# Mutations in an antibody Fv directed at a YdhG-like domain

A binder to this site on the YdhG-like domain-containing protein from the Terrabacteria group faces a mixed chemical problem. On a largely helical surface, phenylalanine, leucine and alanine side chains lie among acidic and basic ones, so the antibody must cover nonpolar groups without stranding nearby charges away from water.

Target sequence: MRMPTYDLNGKWLVHFAGFKNHIGFYPQPEGIAAFKDKLSGYKTSKGAVQFPHNKPLPIDLIREIVRFRVDEQNKLLKLTDS

Starting Fv: VH: QVQLVESGGVVVQPGGSLRLSCAASGFTLSLSYMHWVRQAPGKGLEWVSLIFRGGSRTHYSDSVKGRFTISRDNSKNSLYLQMNSLRTEDTALYYCAKERGGLDSDLEPEAWGQGTLVTVSS VL: QSVLTQPPSASGTPGQRVTISCSGSSANTNLKDVNWYQHLPGTAPKLLIYSDNQRPSGVPDRFSGSKSGTSASLAISGLQSEDEADYYCAALDRTVAHVFGGGTKLTVL

This is the structural model for those sequences.
């Protein structure tokens, strides 16, 4: 698995991995659960979704999920002793 | 457009249990940070509990920790407060509230329901 | 745990400017930005000020907030009889989550 991981304040936010027939997107379980309906057309697991290579990446949906993850990390930092 | 309607407040005896509900509309509950806040008769506002939008992370005031549980059912667009081991000092009007939102927010409640009254007495 | 301290009461006459103070018991070292709520009996609380000094849409500009050091203030200029209410400061405390001050009963004379 050799794809970028995007971190915020020392915690990983999301990462991607290239596979033979798909790209794996890993926005943590919270990102999958919150977007369950919009992800219903893809193969998902608790913390991952598969985007087939033979279809365009859903860039707007990915951006929406990343924004969601950024906000959650920022709110978590406000409550935990940093 | 955002509407929150609390229900389930009744008279209950000390030591009893009660579940409050909050029906949400006009927004996606699964994407929102939600609070319970209460006001005892003649007293000020007291924050009770918070649930994070994307996961199961929850927070409680010391006065209710271990006795109350906040939860949600996203398929019913509903927030819950399970209250166990009730005491007379839990008598209050209970509000649910939705945070203001935005990357710069401190989770501050903005939209509130009208409250549901819980009375704990013999 | 931090406690936000407000005077229990305040008063003014119509047209005057009134301020309500809010200070943290631990000098605000754990407290984040201050919010202010108006609470009219029989209604839901209303957010007046967030992020120390920002007004939500629909809140008149005669309500203003400020923060200096460990203390915050809500100012109400051009006081009106409708402003008679309870006022609460609130903040996120990183160790407790969310806290409200004890509230200030504002009487319009």
């Amino acid at each position: 698995m050799r794809m970028p991981t995007y971190d915020l304040n020392g915690k990983w936010l999301v990462h991607f991995a290239g596979f033979k027939n798909h790209i794996g997107f890993y926005p943590q379980p919270e990102g999958i659960a919150a977007f369950k309906d919009k992800l219903s057309g893809y193969k998902t697991s608790k913390g991952a979704v598969q985007f087939p290579h033979n279809k365009p990446l859903p860039i707007d949906l990915i951006r929406e999920i990343v924004r969601f993850r950024v906000d959650e990390q920022n709110k978590l930092l406000k409550l935990t002793d940093s | 457009q955002v509407q929150l309607v609390e229900s389930g407040g009744v008279v209950v005896q000390p030591g009893g249990s009660l579940r409050l509900s909050c029906a949400a509309s006009g927004f996606t509950l699964s994407l929102s940070y939600m609070h319970w806040v209460r006001q005892a008769p003649g007293k000020g506002l007291e924050w009770v509990s918070l649930i994070f939008r994307g996961g199961s992370r929850t927070h409680y005031s010391d006065s209710v920790k271990g006795r109350f549980t906040i939860s949600r059912d996203n398929s019913k667009n509903s927030l819950y407060l399970q209250m166990n081991s009730l005491r007379t000092e839990d008598t209050a009007l209970y509000y649910c509230a939705k945070e203001r939102g935005g990357l710069d927010s401190d989770l501050e409640p903005e939209a509130w329901g009208q409250g549901t009254l819980v009375t704990v007495s013999s | 745990q931090s406690v936000l301290t407000q005077p229990p009461s305040a008063s003014g006459t119509p047209g005057q400017r009134v301020t309500i103070s809010c200070s943290g018991s631990s000098a605000n070292t754990n407290l984040k930005d201050v919010n202010w709520y108006q609470h009219l009996p029989g209604t839901a609380p209303k957010l007046l000020i967030y992020s120390d000094n920002q007004r939500p849409s629909g809140v008149p500009d005669r309500f203003s907030g400020s923060k200096s050091g460990t203390s915050a203030s809500l100012a109400i200029s051009g006081l009106q009889s409708e402003d008679e209410a309870d006022y609460y400061c609130a903040a996120l405390d990183r160790t407790v989550a969310h806290v409200f001050g004890g509230g200030t009963k504002l009487t319009v004379l």

All structures and binding outcomes here are computer predictions, not measurements. Residues are numbered sequentially along each chain, not by an antibody convention. Each variant is made from, and compared with, the best design so far, called the working design.

Variant 1. Mutating light-chain threonine 95 to serine leaves the prediction essentially unchanged, and the mutation is not kept. In CDR-L3, the threonine only grazes target Asp81, and serine, shorter by a methyl group, makes no consistent contact. There appears to be little here to lose.

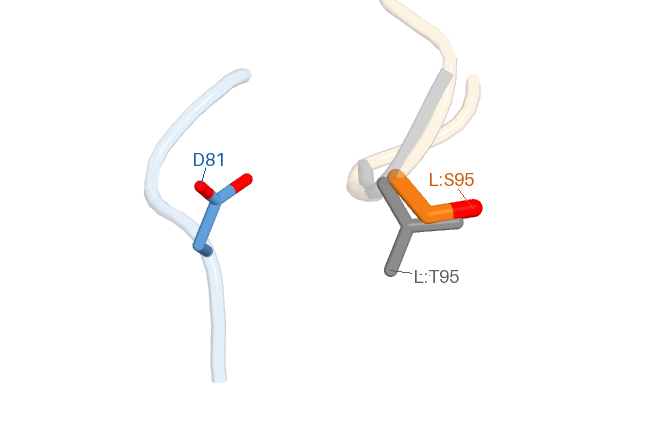
Light-chain threonine 95 (gray) to serine (orange), with target Asp81 in blue. The close-ups each come from a single predicted structure, whose polar contacts are dashed; some don't hold up in repeat predictions, and the text doesn't count them.

Variant 2. Light-chain alanine 97 to proline is computed to be neutral and is not retained. The ring turns a marginal CDR-L3 contact with target Leu79 into packing, but light-chain Leu92 loses its contact with the same residue, which suggests a simple exchange. Elsewhere, heavy-chain Ser56 gains a hydrogen bond to target Glu30 and heavy-chain Asp106 settles against target Lys78, without net benefit.

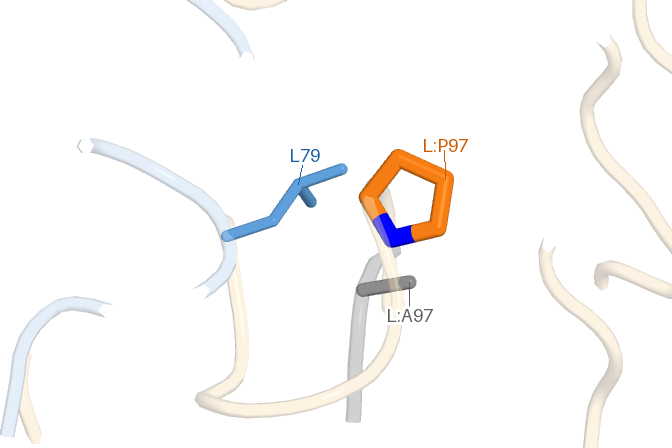
Light-chain alanine 97 to proline, with target Leu79.

Variant 3. Heavy-chain serine 30 to glycine has no appreciable predicted effect, so serine stays. This CDR-H1 residue only brushes target Ala34, and removing its side chain gives up just that slight contact.

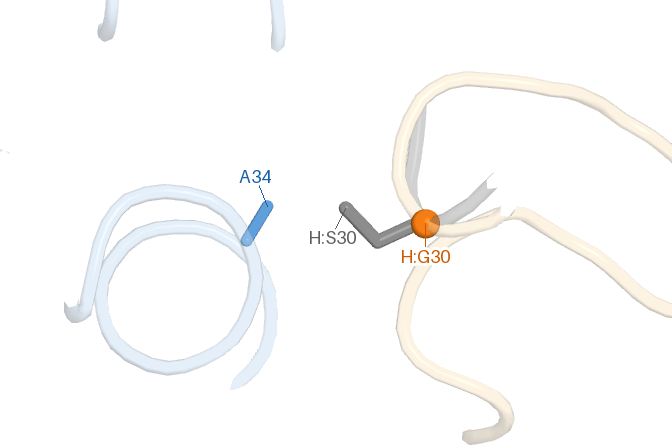
Heavy-chain serine 30 to glycine, with target Ala34.

Variant 4. Heavy-chain glycine 54 to threonine, together with light-chain valine 96 to lysine, is favored by the calculation, and both mutations enter the working design. In CDR-H2, glycine scarcely reaches target Glu30, whereas threonine rests against both Glu30 and Ala34. Neighboring heavy-chain Arg53 also gains packing against target Glu72. Light-chain position 96 has no consistent target contact before or after. Filling space beside the helix with threonine is thus the likelier explanation, although the mutations are not tested separately.

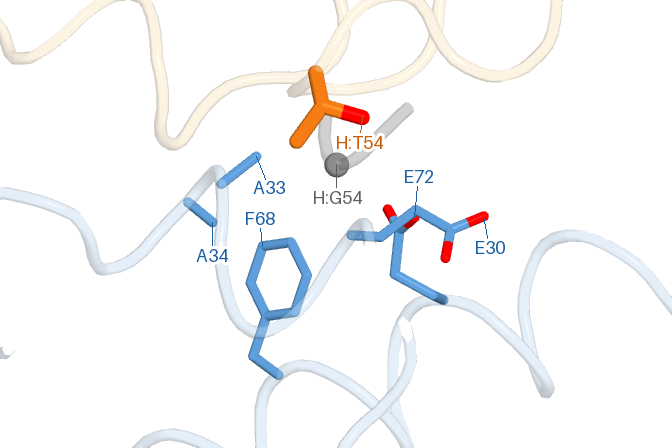
Heavy-chain glycine 54 to threonine, with target Glu30, Ala33, Ala34, Phe68 and Glu72.

Variant 5. The calculation is indifferent to heavy-chain serine 30 to arginine, which is not adopted. Serine has no stable contact at this stage, while arginine lies against target Ala34 and hydrogen-bonds to its backbone. Heavy-chain Leu31 also gains contact with target Phe68. The cost of ordering a long, flexible side chain may offset these additions.

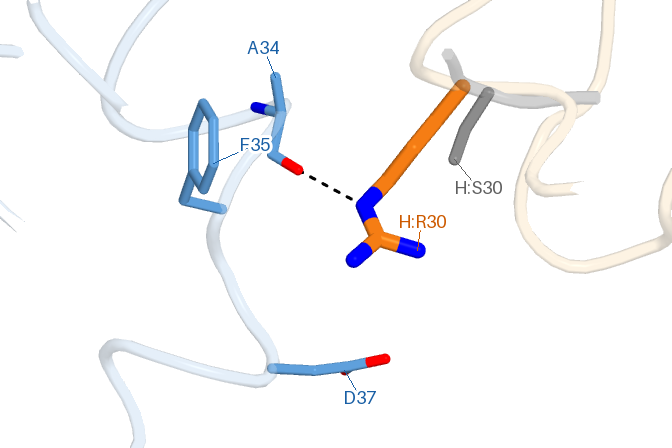
Heavy-chain serine 30 to arginine, with target Ala34, Phe35 and Asp37.

Variant 6. For heavy-chain arginine 100 to alanine, the predicted effect is negative, and arginine is retained. Neither residue contacts the target consistently, but the mutation removes a hydrogen bond between the backbone of heavy-chain Leu103 and target Lys75. The arginine may therefore act indirectly, by supporting the shape of CDR-H3.

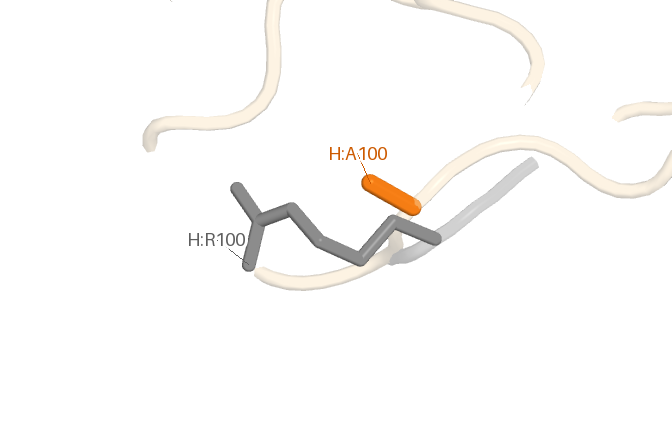
Heavy-chain arginine 100 to alanine, with no target residue near enough to be drawn.

Variant 7. Heavy-chain arginine 53 to proline is computed to be favorable and joins the working design. Arginine forms salt bridges with target Asp71 and Glu72, hydrogen-bonds to the backbone of Phe68, and packs against Phe68 and Glu72. Proline keeps only the Phe68 packing. Hydrogen bonds also disappear between heavy-chain Tyr33 and the same two acids, and between the heavy-chain Gly102 backbone and target Lys75. In return, heavy-chain Ser30 hydrogen-bonds to the backbone of target Ala34, and heavy-chain Leu31 packs against target Ala34 and Phe35. One interpretation is that the lost polar contacts barely repay the cost of shedding water, while a compact, rigid ring suits the phenylalanine and lets CDR-H1 sit closer.

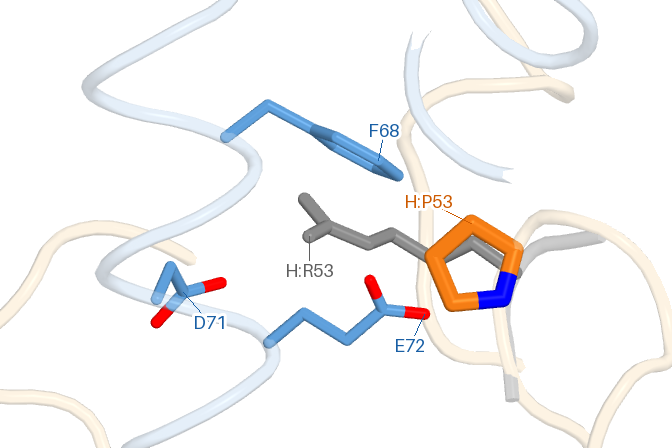
Heavy-chain arginine 53 to proline, with target Phe68, Asp71 and Glu72.

Variant 8. Heavy-chain tyrosine 33 to tryptophan is neither favored nor disfavored, and tyrosine remains. The larger ring preserves this CDR-H1 position's packing against target Lys75 and extends to Phe68, Asp71 and Glu72. Covering two carboxylates may cost as much as the added packing provides.

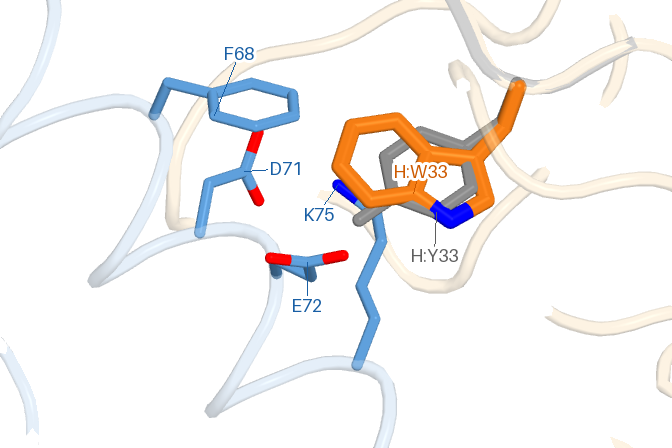
Heavy-chain tyrosine 33 to tryptophan, with target Phe68, Asp71, Glu72 and Lys75.

Variant 9. The pairing of heavy-chain serine 30 to arginine with heavy-chain threonine 54 to serine is disfavored by the calculation and discarded. Arginine packs against target Ala34 and Asp37 and forms a salt bridge with the latter, but serine's hydrogen bond to the Ala34 backbone is lost. At position 54, dropping the methyl group preserves contact with target Glu30 while forfeiting Ala33 and Ala34. Heavy-chain Tyr33 regains its hydrogen bond to target Asp71, and heavy-chain Glu99 no longer crowds that acid, yet these changes do not compensate. Poorer contact with the two alanines is a plausible cause, though either mutation could be responsible.

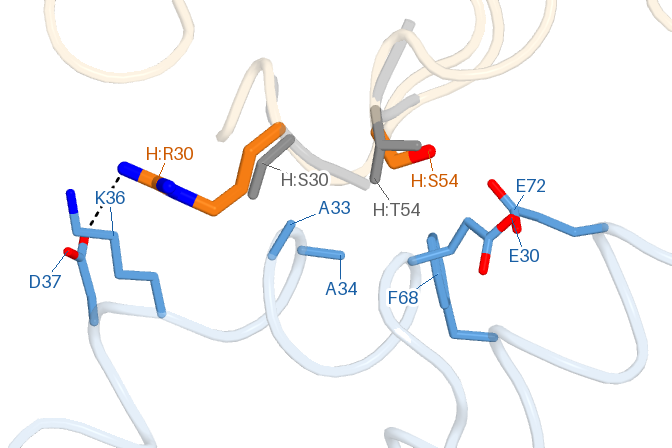
Heavy-chain serine 30 to arginine and threonine 54 to serine, with target residues including Glu30, Ala33, Ala34 and Asp37.

Variant 10. Heavy-chain arginine 57 to aspartate makes little difference to the prediction and is not carried forward. Both CDR-H2 side chains lie against target Leu76, but only arginine forms a salt bridge with target Asp81. Tolerance of the charge reversal suggests that this ion pair, near the target's C terminus, contributes little.

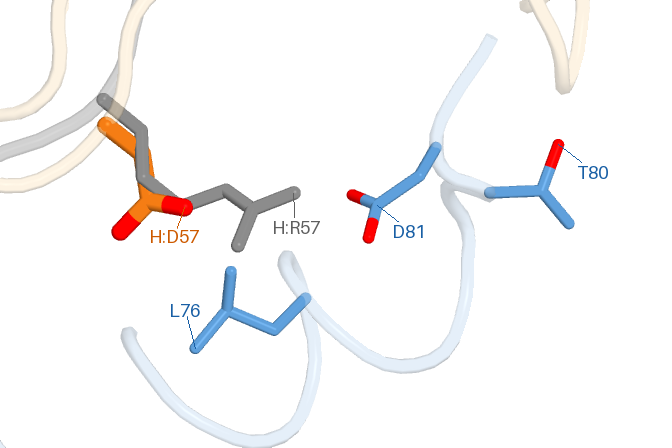
Heavy-chain arginine 57 to aspartate, with target Leu76, Thr80 and Asp81.

Variant 11. With heavy-chain leucine 31 to arginine, the predicted effect is positive, and the working design takes the mutation. Leucine packs against target Ala34, Phe35 and Phe68. Arginine gives up Phe68, keeps the other two, and adds a hydrogen bond to the Ala34 backbone and a salt bridge with Asp37. It approaches the positive charge of target Lys38, while a like-charge encounter between heavy-chain Glu99 and target Asp71 disappears. Arginine seems to suit this border between nonpolar and charged surface, packing with its aliphatic stem and pairing with its tip.

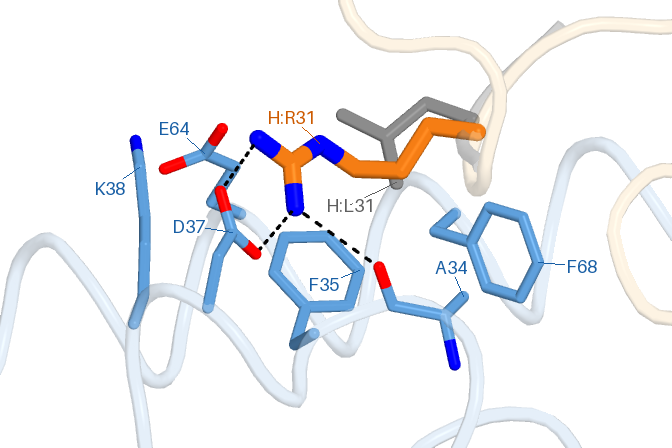
Heavy-chain leucine 31 to arginine, with target Ala34, Phe35, Asp37, Lys38, Glu64 and Phe68.

Variant 12. Heavy-chain arginine 31 to glutamate, combined with light-chain arginine 94 to serine, is computed to be about level with the working design, and neither is kept. Glutamate still packs against target Phe35 and pairs with Lys38 instead of Asp37, though it loses the Ala34 contacts and lies near target Glu64. Heavy-chain Glu99 again approaches target Asp71, and heavy-chain Phe52 loses contact with target Lys75. Light-chain position 94 hydrogen-bonds to target Thr80 through its backbone, and serine preserves those bonds. Unless the two mutations mask each other, heavy-chain position 31 appears to accept either charge because the target offers a partner for each.

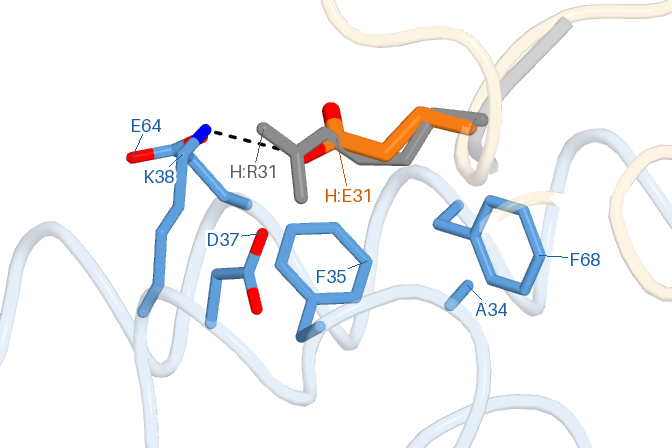
Heavy-chain arginine 31 to glutamate, with target Ala34, Phe35, Asp37, Lys38, Glu64 and Phe68.

Variant 13. Heavy-chain serine 30 to arginine plus heavy-chain arginine 31 to leucine is computed to be unfavorable, so the working design stands. The salt bridge with target Asp37 passes to position 30, and leucine recovers contact with target Phe68, but both hydrogen bonds to the target Ala34 backbone vanish. Reaching Asp37 from the adjacent position is apparently no substitute. Given variant 11, the return to leucine alone could account for the decline.

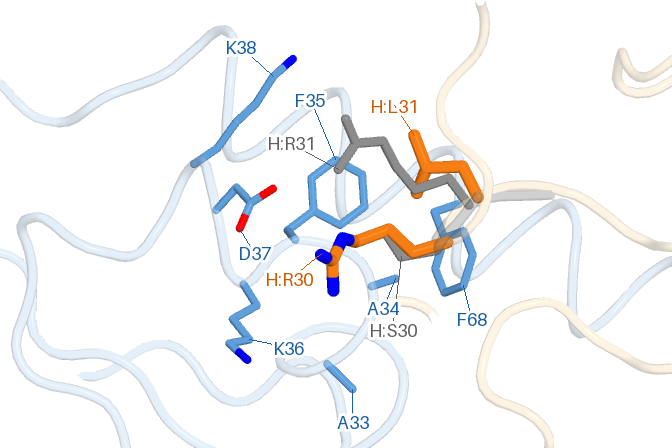
Heavy-chain serine 30 to arginine and arginine 31 to leucine, with target residues including Ala34, Phe35, Asp37 and Phe68.

Variant 14. Heavy-chain phenylalanine 52 to glycine, made with heavy-chain glutamate 99 to alanine, is strongly disfavored by the calculation and is rejected. The CDR-H2 phenylalanine spans target Glu72, Lys75, Leu76 and Leu79, and the CDR-H3 glutamate forms a salt bridge with Lys75. Neither replacement holds a contact, and the Fv shifts on the target. Heavy-chain Thr54 loses target Ala34, light-chain Leu92 loses target Lys78, and light-chain Arg94 loses its backbone-to-backbone bond with target Thr80. New contacts from heavy-chain Arg31 to target Phe68 and heavy-chain Tyr33 to target Glu72 do not make up the difference. The two original side chains probably anchor the complex, but their individual shares are unresolved.

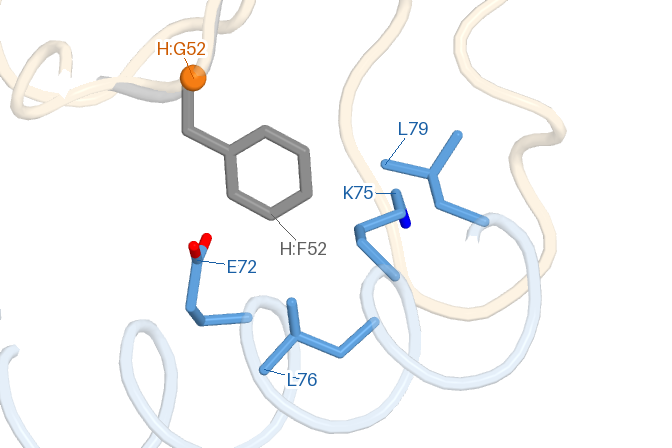
Heavy-chain phenylalanine 52 to glycine, with target Glu72, Lys75, Leu76 and Leu79.

Variant 15. Heavy-chain tyrosine 33 to leucine has a negative predicted effect and is set aside. Tyrosine lies against target Lys75, which leucine hardly reaches. Since tryptophan maintains this contact and is tolerated, the position appears to need a broad aromatic face alongside the lysine.

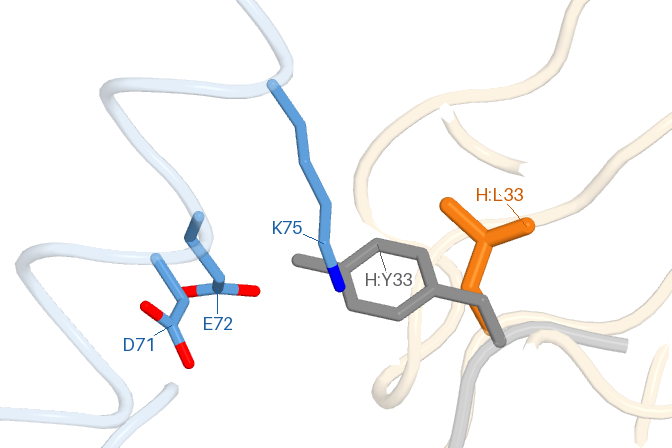
Heavy-chain tyrosine 33 to leucine, with target Asp71, Glu72 and Lys75.

Variant 16. Heavy-chain leucine 103 to glycine is neutral in the calculation, and leucine stays. Packing between this CDR-H3 residue and target Asp71 dwindles to a glancing contact. A hydrocarbon is a poor partner for a carboxylate, which may explain why it is dispensable.

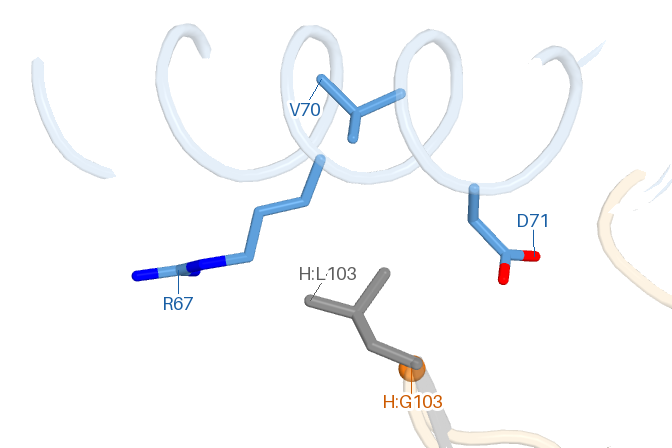
Heavy-chain leucine 103 to glycine, with target Arg67, Val70 and Asp71.

The best design overall is variant 11. It carries heavy-chain leucine 31 to arginine, arginine 53 to proline and glycine 54 to threonine, along with light-chain valine 96 to lysine. The calculation favors it over the starting Fv by a wide margin and models its interface with confidence.

Final Fv: VH: QVQLVESGGVVVQPGGSLRLSCAASGFTLSRSYMHWVRQAPGKGLEWVSLIFPTGSRTHYSDSVKGRFTISRDNSKNSLYLQMNSLRTEDTALYYCAKERGGLDSDLEPEAWGQGTLVTVSS VL: QSVLTQPPSASGTPGQRVTISCSGSSANTNLKDVNWYQHLPGTAPKLLIYSDNQRPSGVPDRFSGSKSGTSASLAISGLQSEDEADYYCAALDRTKAHVFGGGTKLTVL

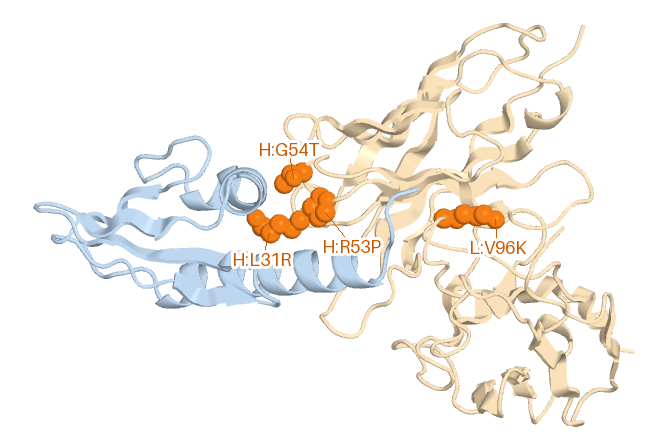
The final complex, with the target in pale blue, the Fv in pale orange and side chains that differ from the start as orange spheres.

Against this target, the predictions favor an interface built around the helical face bearing Lys75. That lysine is met by aromatic rings at heavy-chain positions 33 and 52, an acid at 99 and a leucine at 107, with Phe52 also covering target Leu76 and Leu79. Heavy-chain Arg100 seems to support this arrangement indirectly. Nearby, heavy-chain Ser105 and Asp106 and light-chain Leu92 engage target Lys78, although no variant tests them.

Toward target Ala34 and Phe68, the predictions favor proline over arginine at heavy-chain position 53, probably threonine at 54, and a side chain at 31 that both packs against target Phe35 and finds an opposite charge. They disfavor stripping heavy-chain positions 52 and 99 together, truncating Arg100, and placing leucine at 31 or 33. Extra contacts from arginine at heavy-chain position 30 or tryptophan at 33 bring no predicted gain, so the computed preference appears to rest more on fit and chemical match than on the number of contacts.